Designing a minibinder against a PqqD family peptide chaperone

The target is an HPr-rel-A system PqqD family peptide chaperone from Aliidongia, or possibly one domain of it: MGEKPLLRLESPDRFSWRHWDGEFVFFDELSGETRLLHGWAGAVFELIAERQPIDMERLTNELAAAANLPLDDDLRMAVREAVDTLKSFVLIGDAAE

The starting design is an 83-residue minibinder: SRAARRRRRAELWRLLRREIARLALAGGGVRHFVPLREPPPLGSAVYTVPPAKSPPFREILRELAELADPDDEETALVRRLRQ

Structure prediction before any mutation:
């Protein structure tokens, strides 16, 4: 019954960024901080940037296919953790319906 | 040559990413993702560096700025990082 939130990049004017093989360097215009995304965080962010707006189910399916990983509960939990972390840094958010 | 410049720019970006990780580790700005599957670790990290940067960080960016094409998106990010 509940709708699955669609994920998108948050505030594109706030961040300037570039990437290399799944690693991202961000400059946060608001805080002046620099961030480096390494590993899973980078892979998840890259897929969201390419596929937005996208829900958790599609994101997980696409990551499994891209990384040749089994589509299982461990992967679903790992993707949820990555998404929650990216939200905590305000790099991604929920799209308006 | 153009190829030599591209290779040096790529090297400098690798060095900058290494310096970002070093600064974040020293300053406690690292968030690790816990891997949930075998084989461990399929880890991930977010490294955060505050606005005040190290001399090596600033020197790498200075050289990147010298090598960057003025119309390149890379140049825009380099300019922001130097501020």
């Amino acid at each position: 019954m509940g709708e699955k939130p669609l994920l998108r990049l948050e505030s594109p004017d706030r961040f300037s960024w570039r990437h290399w093989d799944g690693e991202f360097v961000f400059f946060d215009e608001l805080s002046g901080e620099t961030r480096l995304l390494h590993g899973w965080a980078g892979a998840v962010f890259e897929l969201i940037a390419e596929r937005q707006p996208i829900d958790m189910e599609r994101l997980t399916n696409e990551l499994a296919a891209a990384a040749n990983l089994p589509l299982d509960d461990d992967l679903r939990m790992a993707v949820r953790e990555a998404v929650d972390t990216l939200k905590s840094f305000v790099l991604i958010g929920d799209a308006a319906e | 040559s153009r190829a030599a410049r591209r290779r040096r720019r790529a090297e400098l970006w690798r060095l900058l990413r290494r310096e970002i990780a070093r600064l974040a580790l020293a300053g406690g700005g690292v968030r690790h993702f816990v891997p949930l599957r075998e084989p461990p670790p399929l880890g991930s990290a977010v490294y955060t560096v505050p606005p005040a940067k190290s001399p090596p960080f600033r020197e790498i960016l200075r050289e990147l700025a010298e090598l960057a094409d003025p119309d390149d998106e890379e140049t825009a990010l380099v300019r922001r990082l130097r501020q």

The site centers on target strand residues T34 to H38, which pair with the binder's second strand through backbone hydrogen bonds. On one side, the binder's first and third helices cover a target sheet bearing R18, W20, E23, V25 and F27. On the other, a binder loop reaches the target helices around W40 and T85.

All structures and outcomes here are computed rather than measured, so every verdict on binding is a prediction. Each variant carries several binder swaps and is compared with the current lead, initially the starting design.

R17→S/R37→N ranks worse. In the first helix, R17 lies against target W20, V25 and L36 and forms a salt bridge with target E23. Serine keeps only the L36 contact and a hydrogen bond to E23. Lost reach and charge probably matter, although the loop swap at 37 also removes a faint contact with target D74.

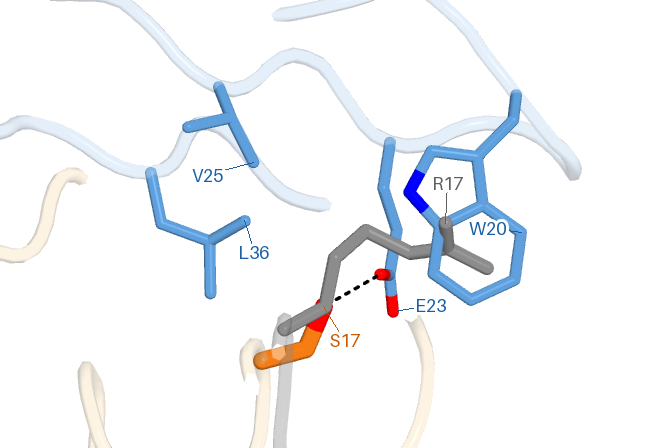
R17→S beside target W20, E23, V25 and L36, with the old side chain gray, the new one orange and target residues blue. Dashes in these pictures mark polar contacts in a single prediction; the text follows the consensus of the predictions, so the two can differ.

W13→R/V34→P ranks better and becomes the current lead. Arginine at 13 rests on target W20, as tryptophan did. In the loop, valine only grazed target E81, whereas proline packs against it and adds a backbone hydrogen bond to target W40. Proline may steady the loop, but the whole binder also shifts, bringing its F57 onto target T34 and taking its R17 off target W20 and V25. Neither swap can be credited alone.

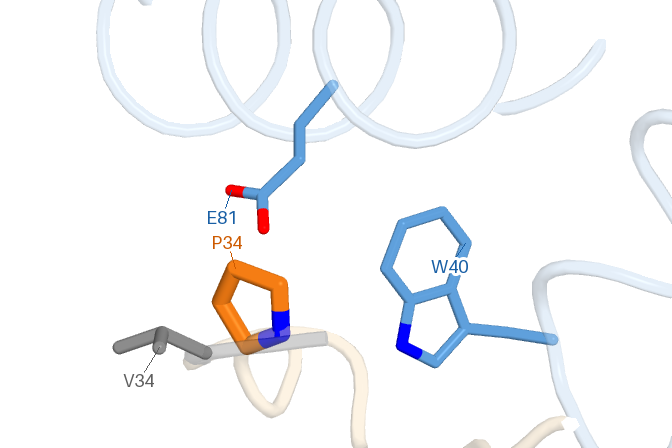
V34→P with target W40 and E81.

R17→E/L42→D ranks far worse, and no reliable complex is predicted. Glutamate puts a negative charge where R17 paired with acidic target E23, so repulsion is a plausible cause. Aspartate also replaces a hydrophobic loop residue that lightly touched target W40.

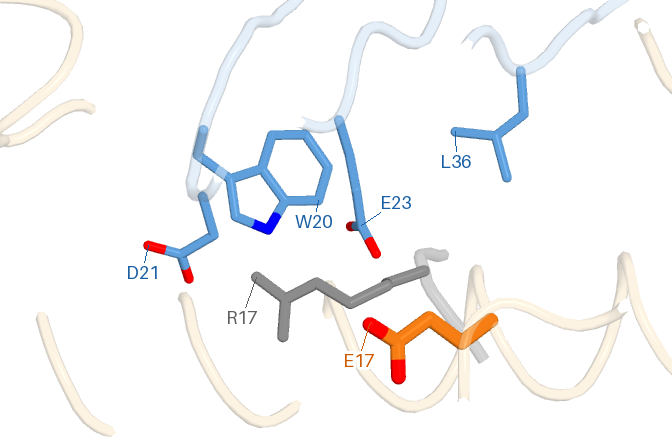
R17→E with target W20, D21, E23 and L36.

With R7→A/A21→K, the design ranks better, and both swaps are kept. Position 7 has no lasting target contact before or after. Alanine at 21 had none either, but lysine reaches from the first helix to form a salt bridge with target E23. This added charge pairing is the likelier source of the gain.

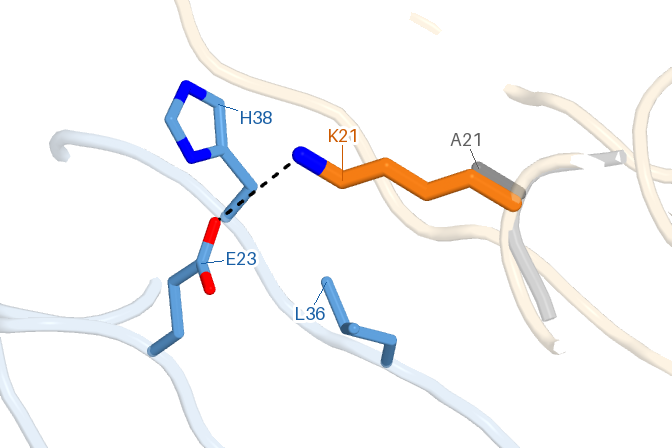
A21→K with target E23, L36 and H38.

F33→L/E73→D leaves the ranking about level and is not adopted. Leucine keeps the loop's contacts with target W40, A82 and T85 but not A41. Aspartate preserves the salt bridge to target R18 and adds a backbone hydrogen bond to target H19. Both swaps conserve the side chain's character, which fits the small effect.

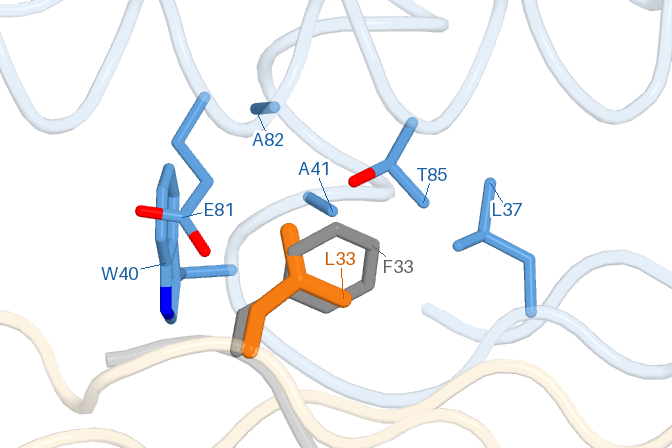
F33→L among target W40, A41, A82 and T85.

The variant F57→V/R82→V ranks worse. In the second helix, valine still meets target T34, while position 82 stays free of the target. The losses lie elsewhere: binder S54 gives up target F27 and a hydrogen bond to the T34 backbone, and binder R17 leaves target L36. The aromatic ring may have supported this arrangement.

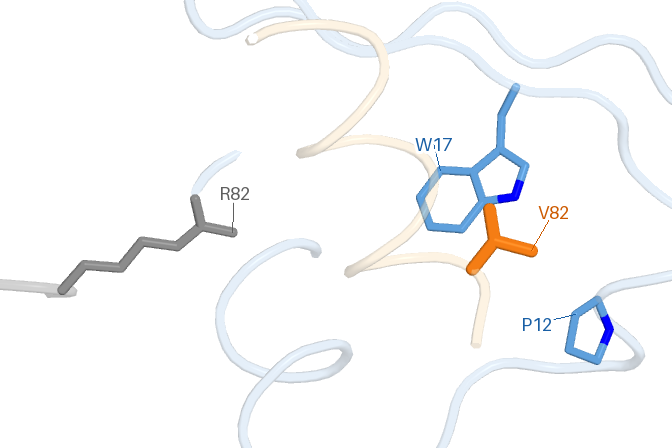
R82→V near target P12 and W17, with the old binder overlaid on the new pose.

F57→A/L81→M also ranks worse. Alanine touches target F27 and T34, and methionine in the third helix trades a glancing contact with target A66 for packing against A67. New contacts appear elsewhere, but binder S54 again loses packing and hydrogen bonds to the target backbone, which may outweigh them.

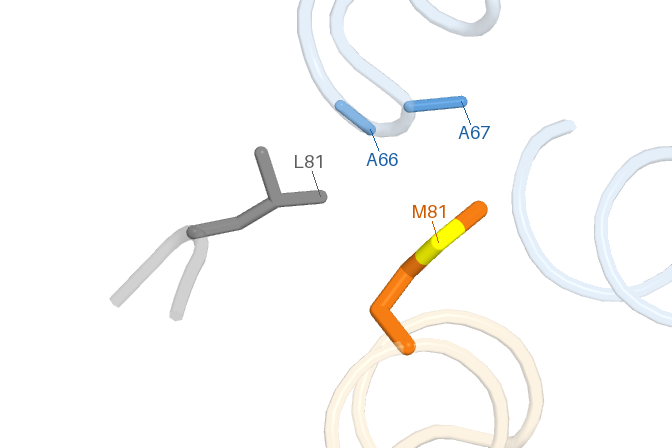
L81→M near target A66 and A67, with the old binder overlaid on the new pose.

Together, S54→A/F57→Q/L77→I/V78→L rank worse. Glutamine adds a hydrogen bond to target T34, position 77 exchanges target A66 for E46, and leucine at 78 reaches A66. Alanine at 54, however, has no hydroxyl and loses the hydrogen bonds to target G32 and T34. All three variants altering F57 thus lose contacts at 54, so the two effects cannot be separated.

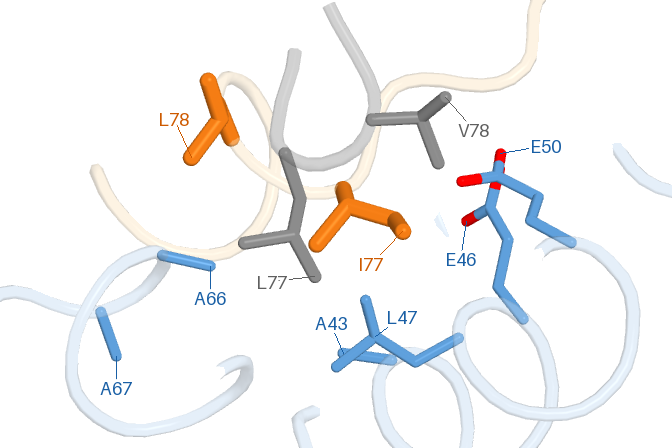
L77→I/V78→L with target A43, E46 and A66.

P34→Y/S44→I/V49→H/L77→W ranks far worse, leaving the binder's placement uncertain. Every swap adds bulk. S44, in the pairing strand, hydrogen-bonds to the backbone of target H38, W40 and A41, which an isoleucine side chain cannot do. That is one likely cause, though the variant also changes the loop proline, a strand residue paired with target T34 and a helix residue resting on target A43 and A66.

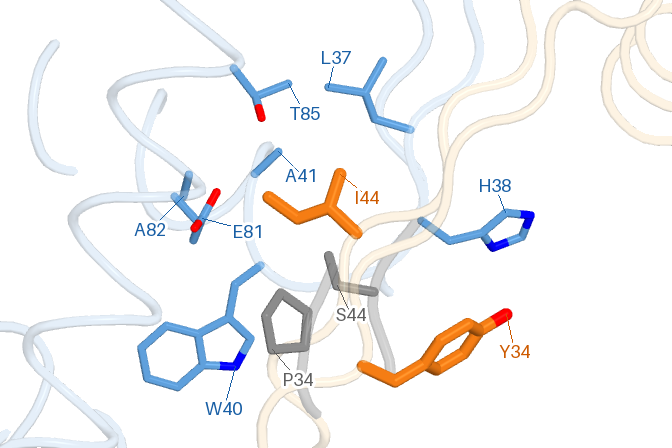
S44→I/P34→Y with target H38, W40, A41 and E81.

F33→I/E74→D/V78→I/R82→L ranks better and takes over as the current lead. Binder E74 only brushed target H19, but in the shifted pose aspartate forms a salt bridge with target R18 and both packs against and hydrogen-bonds to target W20. Binder R17 regains W20 and adds a salt bridge to target D21. Isoleucine at 33 retains target W40, A82 and T85, while binder positions 78 and 82 make no lasting contact. The new polar pairings plausibly outweigh a few lost contacts, though no swap is tested alone.

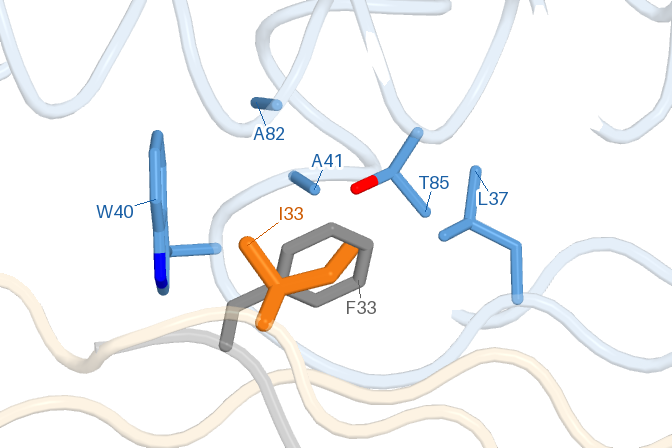
F33→I among target L37, W40, A41, A82 and T85.

For R31→I/R37→N/L42→V/Y47→R, the ranking is far worse and no dependable pose emerges. In the current lead, R31 hydrogen-bonds to target S88 and lies on F89, while R37 forms salt bridges with target D72 and D74. Binder L42 covers target W40, and Y47 covers target L36 and H38. Disturbing charge pairs and packing together probably removes too much support.

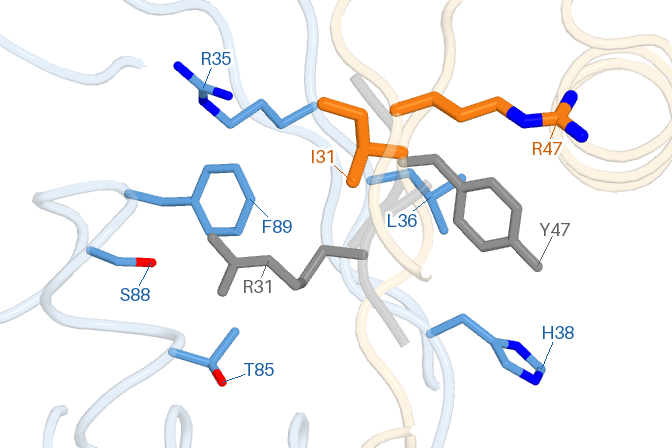
R31→I/Y47→R near target L36, H38, S88 and F89, with the variant overlaid on the earlier pose.

L36→F/Y47→H likewise ranks far worse, without a trustworthy complex. Binder L36 sits against target W40, where a rigid ring may fit poorly. Histidine at 47 offers target L36 and H38 a smaller, more polar surface. Both replacements of Y47 accompany large drops, which suggests, without proving, that tyrosine matters there.

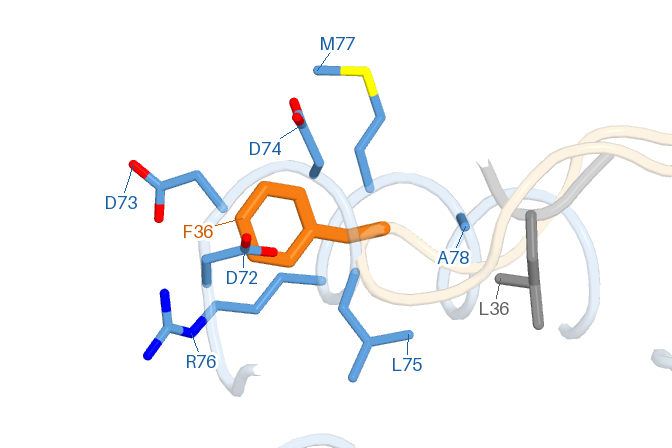
Binder L36→F near target D74, L75 and A78, with the variant overlaid on the earlier pose.

The pair I20→L/G43→K ranks far worse, and the binder cannot be placed with confidence. I20 fits against target V25, T34 and L36, where leucine's different branching may be awkward. G43 makes a backbone hydrogen bond with target W40 just before the pairing strand, and may need a conformation that glycine adopts more easily than lysine.

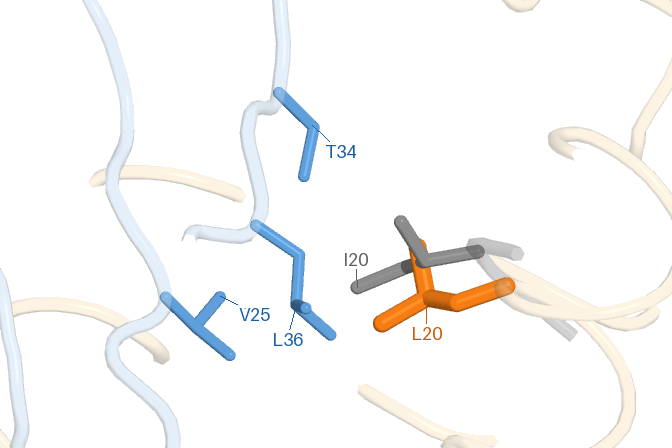
I20→L near target V25, T34 and L36, with the variant overlaid on the earlier pose.

K21→F/E73→I ranks far worse than the current lead. Phenylalanine loses the salt bridge to target E23 and finds no other partner. Isoleucine still touches target R18, with a backbone hydrogen bond, but cannot pair with its charge. The pose shifts, and binder R17 leaves target W20 and D21. The lost salt bridges likely explain the drop.

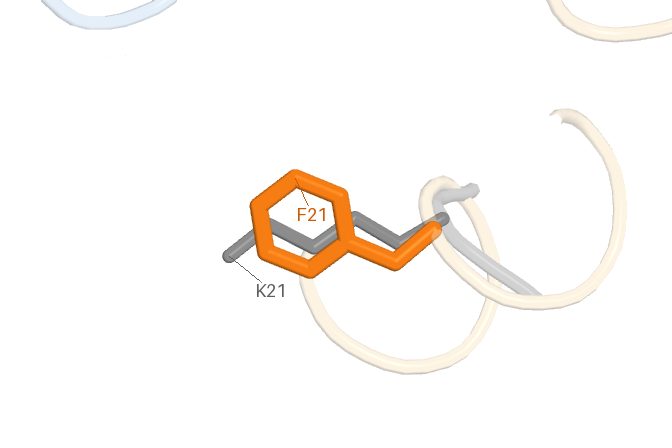
K21→F, with the old binder overlaid on the new pose and no target residue near enough to draw.

With K21→M/L36→A/E73→D/Q83→N, the design ranks worse. Methionine keeps target L36 but loses the E23 salt bridge, and aspartate now scarcely reaches target R18. Asparagine gives up target F27. Alanine still meets target W40, but binder L42 and G43 lose their contacts with it. Several modest losses seem to add up.

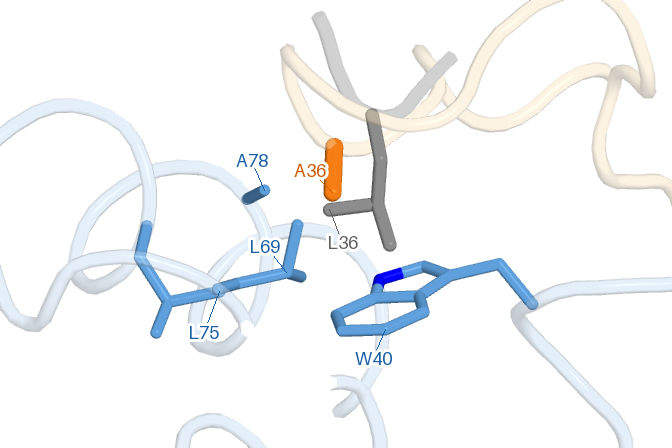
Binder L36→A with target W40, L69, L75 and A78.

L42→F/S44→R/A45→M/D74→W ranks far worse and yields no reliable pose. In the current lead, L42 rests on target W40, S44 hydrogen-bonds to the backbone of target H38 and A41, and A45 pairs with target H38 backbone to backbone. Larger side chains at all three positions may crowd the start of the pairing strand, in keeping with the earlier drop when isoleucine replaced S44. In the third helix, tryptophan also lacks the charge that binder D74 pairs with target R18, so the loss cannot be assigned to one swap.

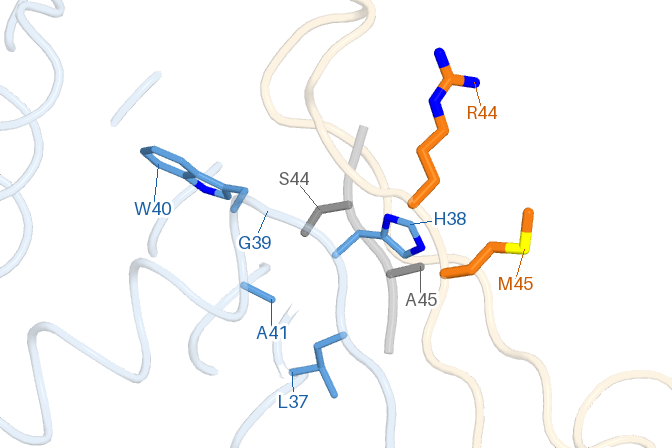
S44→R/A45→M with target L37, H38, G39, W40 and A41.

The best design overall carries R7→A/W13→R/A21→K/F33→I/V34→P/E74→D/V78→I/R82→L. It ranks far better than the start, and its interface is predicted with confidence. Its sequence is: SRAARRARRAELRRLLRREIKRLALAGGGVRHIPPLREPPPLGSAVYTVPPAKSPPFREILRELAELADPDDEDTALIRRLLQ

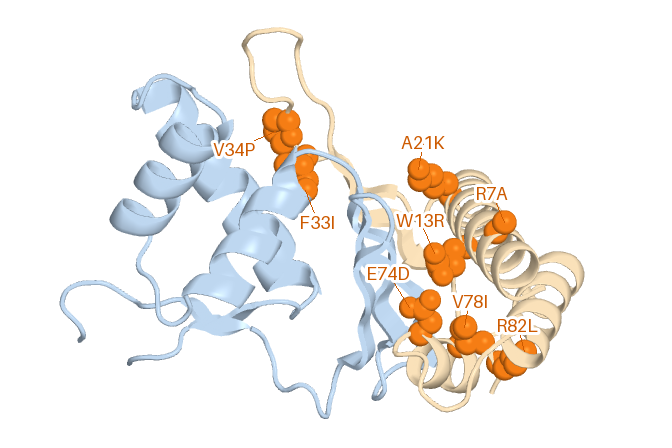
The final complex, with the target pale blue, the binder pale orange and side chains that differ from the start as orange spheres.

The predictions favor a binder whose residues 45 to 49 pair with the target strand, with glycine at 43, a small hydrogen-bonding serine at 44 and tyrosine at 47. They favor hydrophobic side chains at binder 20, 77 and 81 over the target sheet, and at 33, 36 and 42 around target W40, alongside proline at 34. They also favor complementary charges: long basic residues at binder 17 and 21 for the target's D21 and E23 patch, arginine at 37 for target D72 and D74, and acids at binder 73 and 74 for target R18.

The changes to avoid are neutralizing or reversing those charges, adding bulk at binder 43 and 44, replacing its Y47 and shrinking its F57. Because the swaps always come in groups, each preference remains an inference about predicted binding.